# Fitting a nanobody to the helices of an ABC transporter ATPase

How does a nanobody grip a surface where greasy side chains lie among polar ones? Covering phenylalanine and leucine shelters them from water, but covering a glutamine or a charge carries a cost unless the binder supplies a partner. This largely helical site, on the ATPase component of a bacterial ABC transporter, poses that problem.

Target sequence: MGGYHDARGQQAQSLATKQSKVKSEADVAVTKAETVKRGSNKLSYNLQRELEGLPQRLEELEASLESLQAQVADASFFSQPHDHTQKVLADMAQAEQALEEAFERWEYLEALKNGA

Starting nanobody: QVQLVESGGGLVQAGGSLTLSCVASGRTGSNVITGWFRQAPGKEREFVAAIYEHYNIRNYADSVKGRFTISRDDAKNTVYLQMNSLKPEETAVYYCAAIVANRGGITVTFDRYWGQGTQVTVSS

Folding the sequences together gives this model.
Amino acid sequence: MGGYHDARGQQAQSLATKQSKVKSEADVAVTKAETVKRGSNKLSYNLQRELEGLPQRLEELEASLESLQAQVADASFFSQPHDHTQKVLADMAQAEQALEEAFERWEYLEALKNGA
Amino acid sequence: QVQLVESGGGLVQAGGSLTLSCVASGRTGSNVITGWFRQAPGKEREFVAAIYEHYNIRNYADSVKGRFTISRDDAKNTVYLQMNSLKPEETAVYYCAAIVANRGGITVTFDRYWGQGTQVTVSS
């Protein structure tokens, strides 16, 4: 598990039946397959830009989550007013969700880029 | 709604010990933090100790470190405050408080609940 969430690329199993047998043979009749494979490795401009930005977005979310977790663990946290504790805990929950979604999106785009 | 009920308060001599209990009941989401505050006459309510449900974290006010111990019994949904070497200035009403994560659809709120308080009186 790369992240701290259970997000996975378990989708890989659904495709095992498709590639199992094409490669038994000369990669020559596969010129069309090579072309398709090269074409399938091309992301659209917008998707490539998104993929290129995801590592930094993941780093920023991880840093934000770590900062929020440190606030919650601080000895003074429970003594803070309700408005403060509510906001910090809500922000932490939102960051956890955003990080999970970003990690799943990143894995999806990497798989798509590689022709999976 | 969550209801918090304290017990275990009473009169004790300086240097003595008491154990407070806080039982949570009612329909609840997940407890996040449970702990104790106290309020002496004419003073503001102050933090005493807290225990986190999902972390091995226990926080104490500096004034009680080494003398008070907070613990939890999950089977009884109860949080305890063991108070040793009590001092007269610790005479106060002690309140249990909890932060509970309540999920409503896709929104989670973190609501704070208070008990009614239990009187602790430490005589000299």

Every structure here is computed, and every verdict on binding is a prediction from a modeled interface, not a measurement. Numbering runs sequentially along each chain, without an antibody scheme. Each candidate makes one or two swaps in the incumbent, the best nanobody so far, and is compared with it.

At the start, the nanobody's I33, F37, F47, A50, A97, I99 and R112 surround the target's F78. CDR2 lies against the target's V72, A73 and A75, while CDR3 reaches the helix running through the target's Q86 and A93.

## CDR3 and the target's helical face

The first candidate pairs I57R in CDR2 with F110L in CDR3. In brief, predicted binding is far worse. Nanobody I57 originally rests on the target's A73, while F110 covers the target's Q86, L89, A90 and A93 and hydrogen-bonds to Q86 through its backbone. The variant has no reliable pose. Either the added charge or the lost ring could be responsible.

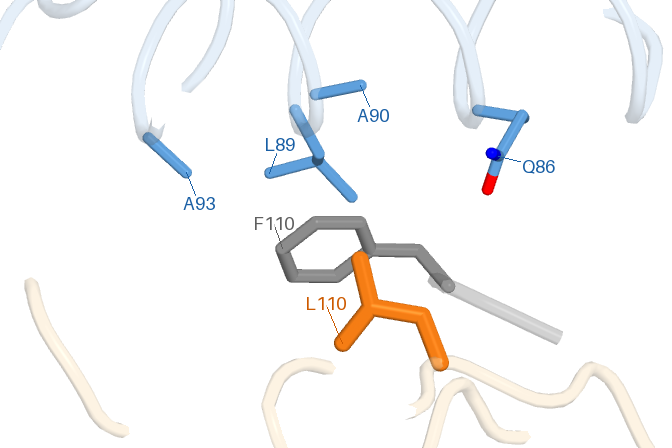
F110L overlaid on the earlier pose beside the target's Q86, L89, A90 and A93, with the old side chain gray, the new one orange and target residues blue. The close-ups each come from a single predicted structure, whose polar contacts are dashed; a bond that most other predictions lack is treated as absent in the text.

After A98F in CDR3, modeled binding is sharply reduced. The alanine only grazes the target's F78, and with phenylalanine no convincing complex forms. A slight contact need not mean spare room: the ring may crowd its neighbors or disturb the base of the loop.

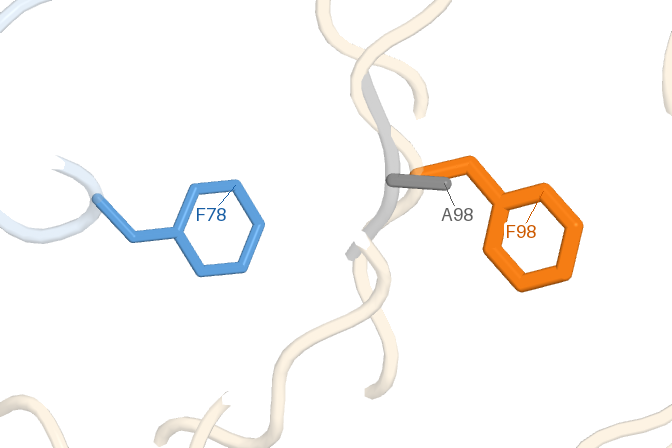
A98F overlaid on the earlier pose near the target's F78.

F110Q is predicted to strongly disfavor complex formation. No dependable pose remains, and this time the swap at 110 acts alone. Glutamine still has the backbone to bond with the target's Q86, so the likelier problem is a flexible, polar side chain replacing a ring over the target's L89, A90 and A93.

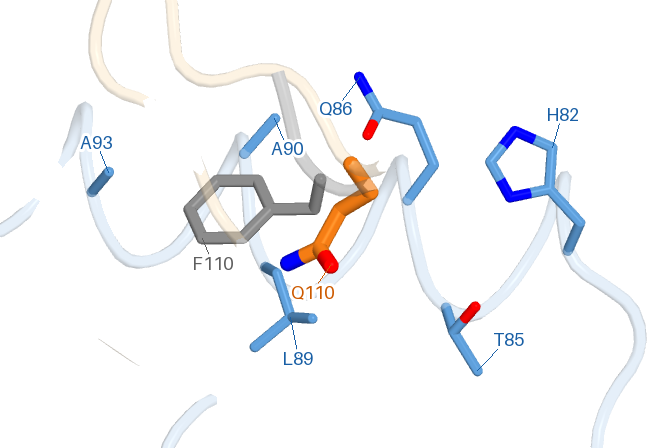
F110Q overlaid on the earlier pose, with target residues including Q86, L89, A90 and A93.

## Around the target's V72 and F78

V32I in CDR1 with Y52R in CDR2: a much worse predicted binder. In the incumbent, V32 just brushes the target's L89, while Y52 leans on the target's V72 and hydrogen-bonds to its backbone. The variant finds no settled position. Arginine is the more drastic change, but this pair cannot apportion blame.

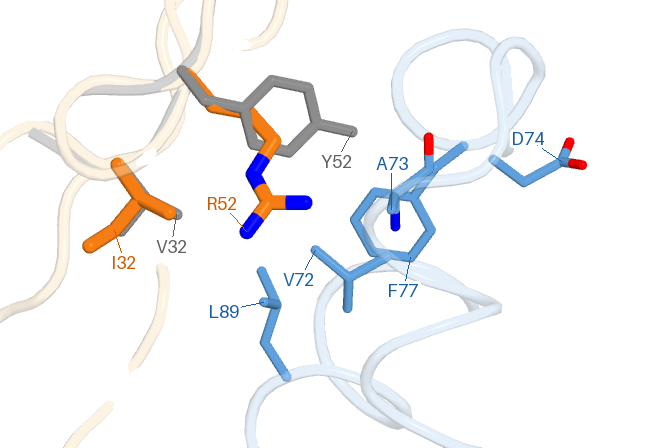
Y52R and V32I overlaid on the earlier pose, with target residues including V72, A73 and L89.

The short verdict on A98G with R112S, both in CDR3, is a far poorer prediction. Nanobody R112 lies against the target's F78 and hydrogen-bonds to the target's T85 and the backbone of F78 and Q80. Serine is probably too short to do the same, and glycine may loosen the loop. No trustworthy pose emerges.

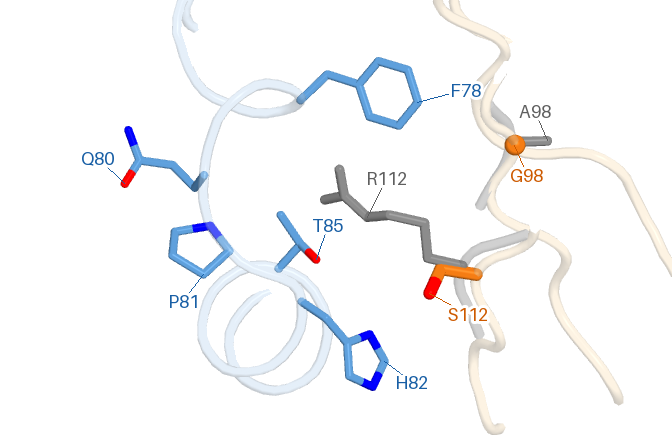
R112S and A98G overlaid on the earlier pose, with target residues including F78, Q80 and T85.

With Y52R alone, computed binding falls steeply. Again there is no credible pose, so this swap suffices without V32I. Arginine can donate hydrogen bonds, but its charge is presumably a poor match for the target's nonpolar V72, where the tyrosine sits.

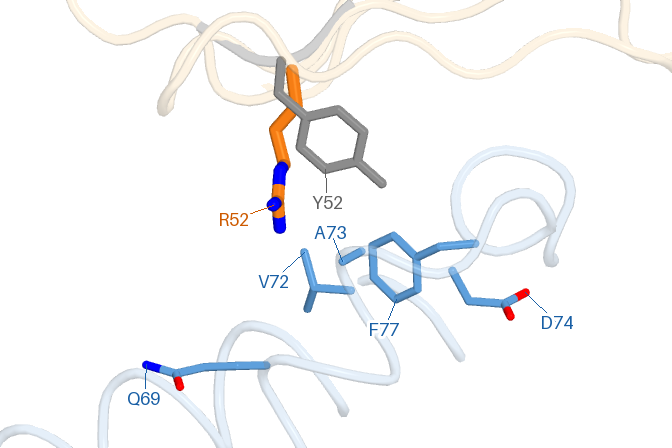
Y52R overlaid on the earlier pose, with target residues including Q69, V72 and A73.

A50T in CDR2 with F110N is expected to weigh heavily against complex formation. The model cannot place this nanobody with confidence. Threonine adds a branch where A50 meets the target's F78, and asparagine puts a small amide over the target's L89 and A90. The latter echoes F110Q, though both swaps may contribute.

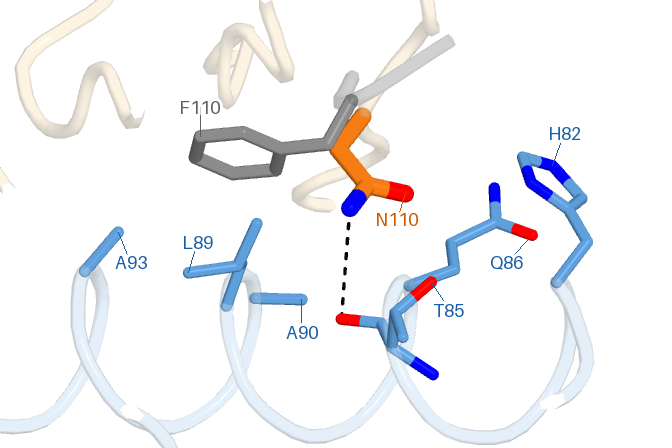
F110N with target residues including Q86, L89, A90 and A93.

Y52K with A98T gives a far weaker binder in the model. No reliable pose survives. Lysine, like arginine, would bring charge to the target's V72, while threonine enlarges a residue that scarcely reaches the target's F78. Their effects cannot be separated.

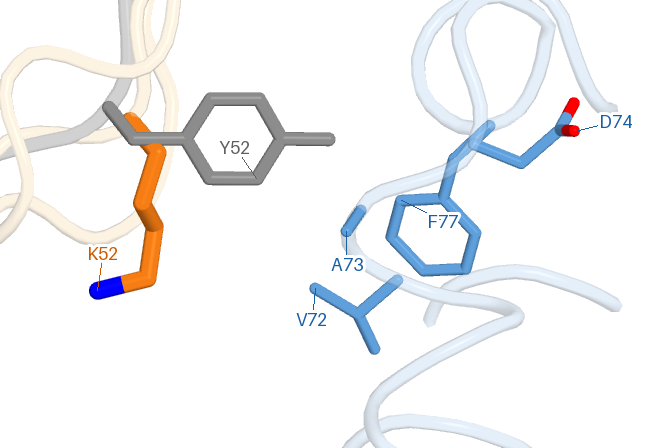
Y52K overlaid on the earlier pose beside the target's V72, A73, D74 and F77.

Summed up, N59L in CDR2 with A98M is predicted to be much worse. Nanobody N59 contacts the target's A75, and leucine removes its ability to form side-chain hydrogen bonds. Methionine adds bulk near the target's F78. With no clear pose to inspect, either explanation remains a guess.

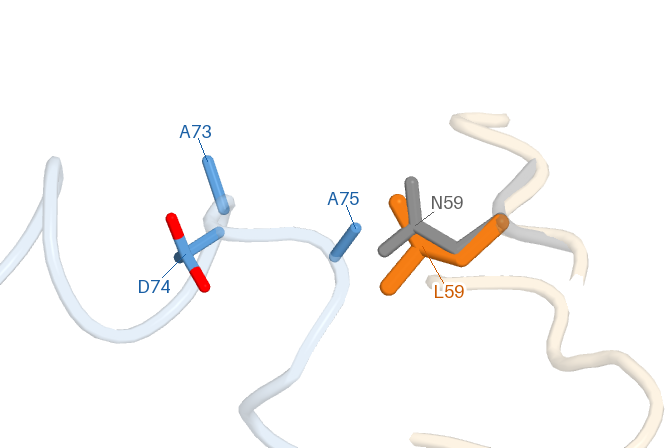
N59L overlaid on the earlier pose beside the target's A73, D74 and A75.

After Y52L with R112D, predicted binding is reduced. Leucine keeps contact with the target's V72 but loses the hydrogen bond. Aspartate gives up the arginine's contacts and only skims the target's H82. The nanobody shifts: I33 trades the target's F77 for L89, and F37 leaves the target's F78 and S79. New contacts from nanobody Y55 to target Q69, and from N59 to the target's V72 backbone, apparently do not compensate. The starting design remains the incumbent.

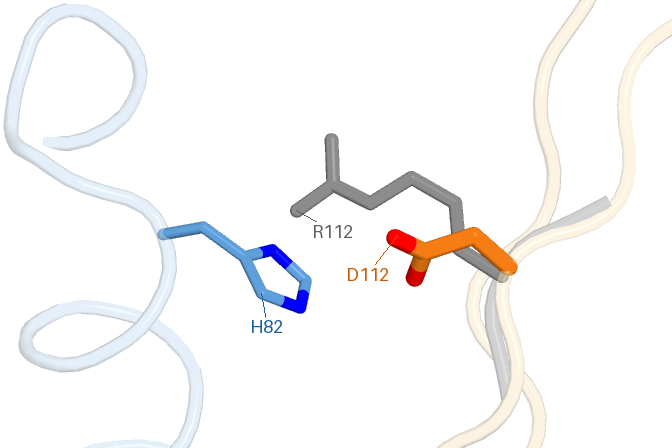
R112D near the target's H82, with the old binder overlaid on the new pose.

Y52L with V108L in CDR3 likely favors complex formation, according to the model. L52 now nestles against the target's Q69, V72 and A73, suggesting that nonpolar fit can stand in for tyrosine's hydrogen bond. Where V108 has no steady contact, L108 bonds through its backbone to the target's Q86.

The pose moves too. Nanobody I33 turns from target F77 to V72, F47 goes from target F78 to A75, Y55 meets target Q69, and F37 loses target S79. Neither swap earns the credit alone, and both enter the new incumbent.

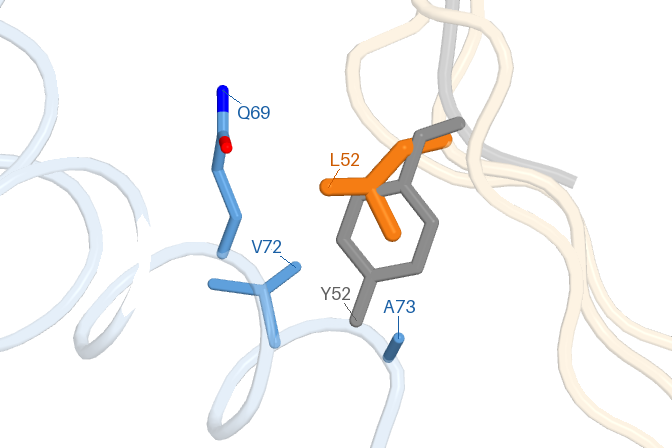
Y52L beside the target's Q69, V72 and A73, with the old binder overlaid on the new pose.

## CDR2 and the polar rim

H54R in CDR2 with A101Q in CDR3: a better predicted binder. Histidine hydrogen-bonds to the target's D6, whereas arginine, in a shifted pose, lies against the target's L15 and forms a salt bridge with its E96. Here a positive charge has a partner. Position 101 makes no steady contact either way, so R54 is the more plausible cause, though it is not tested alone. Both swaps carry forward.

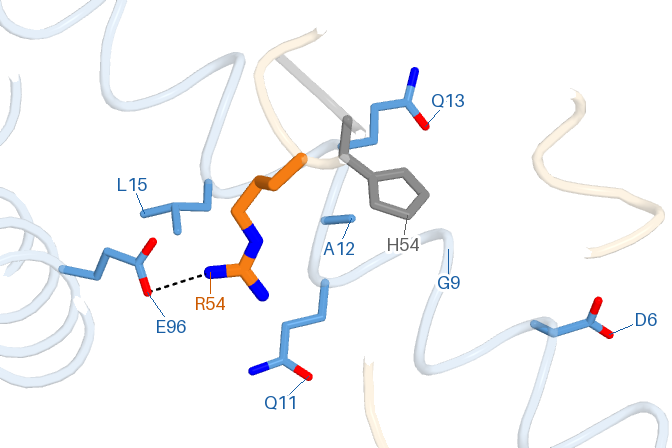
H54R with target residues including D6, Q11, L15 and E96.

In a word, R58T in CDR2 with N102G in CDR3 is predicted to be neutral. Neither position holds a lasting contact with the target before or after, which fits the lack of effect. The incumbent stays.

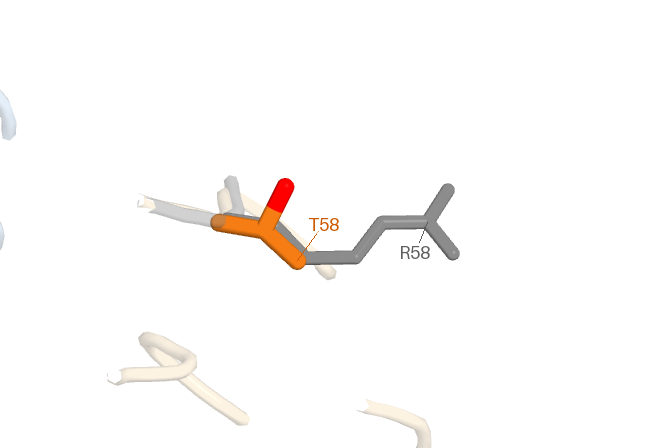
R58T, with no target residue close enough to be drawn.

Following I57V with T109V in CDR3, modeled binding is reduced. Nanobody I57 by now rests on the target's Q69, and the shorter valine hardly reaches Q69 or A73. Position 109 only grazes the target's Q86 in either form. The pose shifts and brings nanobody Y55 onto the target's L65, but the pair is not kept. Lost packing at 57 is a reasonable suspect.

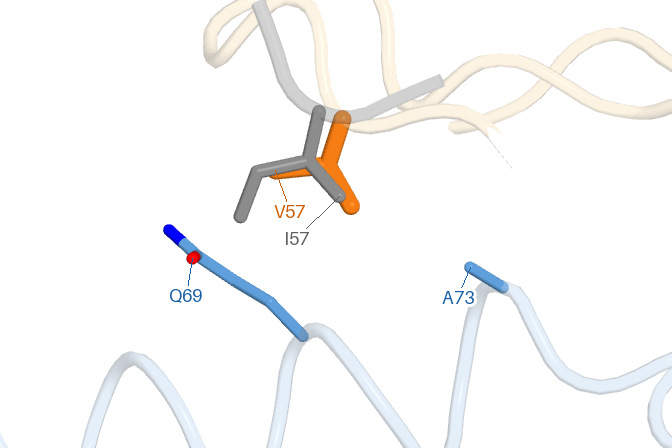
I57V beside the target's Q69 and A73.

## CDR3 beside the target's F78 and Q86

R112Y is predicted to favor complex formation, and it becomes the incumbent. The local contacts do not explain this: tyrosine surrenders arginine's hydrogen bonds to the target's F78, Q80 and T85, and only lightly touches F78.

The benefit may come from the shift in pose. Nanobody F47 and A50 return to the target's F78, and L52 reaches the target's M92. That seems to outweigh the loss of contacts from I33 to target V72, F47 to target A75, and N59 to the target's A73 backbone.

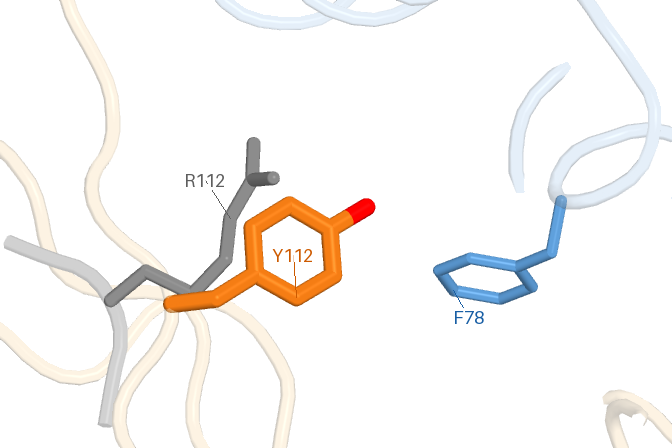
R112Y near the target's F78, with the old binder overlaid on the new pose.

F110H: a far worse binder by prediction. The incumbent's F110 still covers the target's Q86, L89 and A90, and histidine leaves no dependable pose. An aromatic ring is evidently not enough, perhaps because this one is smaller and more polar.

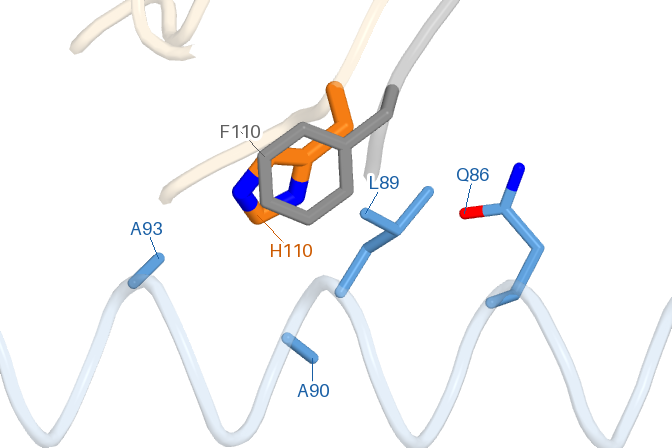
F110H beside the target's Q86, L89, A90 and A93.

For E53R in CDR2 with F110L, the computed verdict is much worse. Nanobody E53 has no steady target contact, though reversing its charge could matter indirectly. Leucine keeps the greasiness at 110 but not the broad, flat face over the target's L89 and A90. No convincing pose results, and since F110L is never tested alone, its share is uncertain.

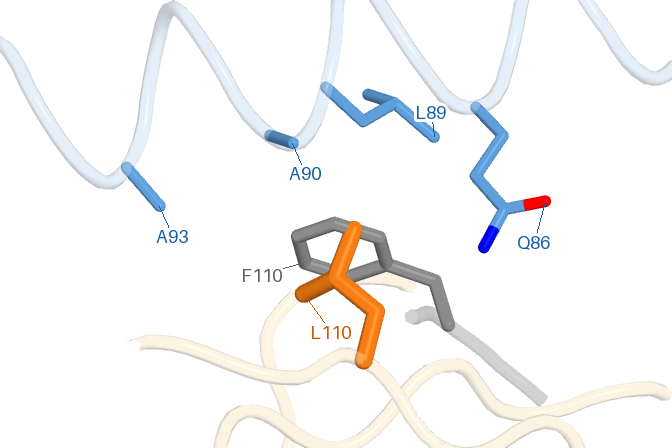
F110L beside the target's Q86, L89, A90 and A93.

## What this target wants

The best design carries Y52L, H54R, A101Q, V108L and R112Y. It has a confidently modeled interface and is predicted to bind far better than the start.

Final nanobody: QVQLVESGGGLVQAGGSLTLSCVASGRTGSNVITGWFRQAPGKEREFVAAILERYNIRNYADSVKGRFTISRDDAKNTVYLQMNSLKPEETAVYYCAAIVQNRGGITLTFDYYWGQGTQVTVSS

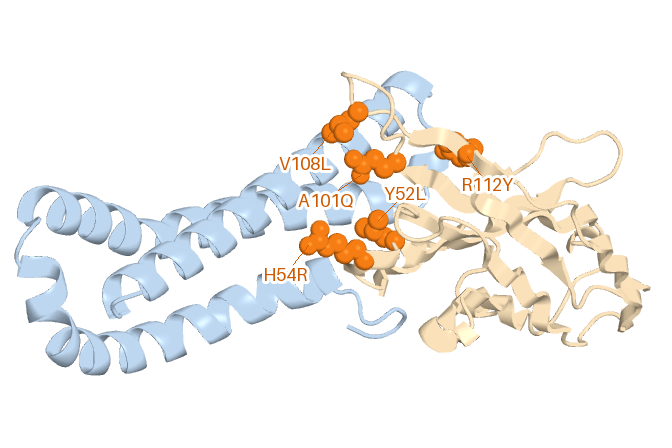
The whole final complex, with the target pale blue, the binder pale orange and side chains that differ from the start as orange spheres.

The predictions favor a nonpolar cradle for the target's F78, built from the nanobody's I33, F37, F47, A50 and I99. Tyrosine at 112 is preferred to arginine, apparently through how the nanobody sits. On the target's helix, they favor phenylalanine at nanobody position 110 over Q86, L89 and A90, with L108 alongside against A90 and Q94.

In CDR2, the favored design puts leucine at 52 against the target's Q69, V72 and M92, and isoleucine at 57 against Q69. Polar groups belong where they find partners. Nanobody N59 bonds to the target's backbone at V72 and D74, and Y55 bonds to the target's E96. R54 pairs with that same glutamate and bonds to the target's Q11, despite the like charge of the target's R8 nearby.

The predictions argue against positive charge at nanobody position 52, a bulky ring at 98 and polar replacements at 110. Indeed, every candidate that alters A98 or F110 fares far worse in the model. On evidence from paired swaps only, they also discourage short polar residues at 112 and shortening the side chain at 57.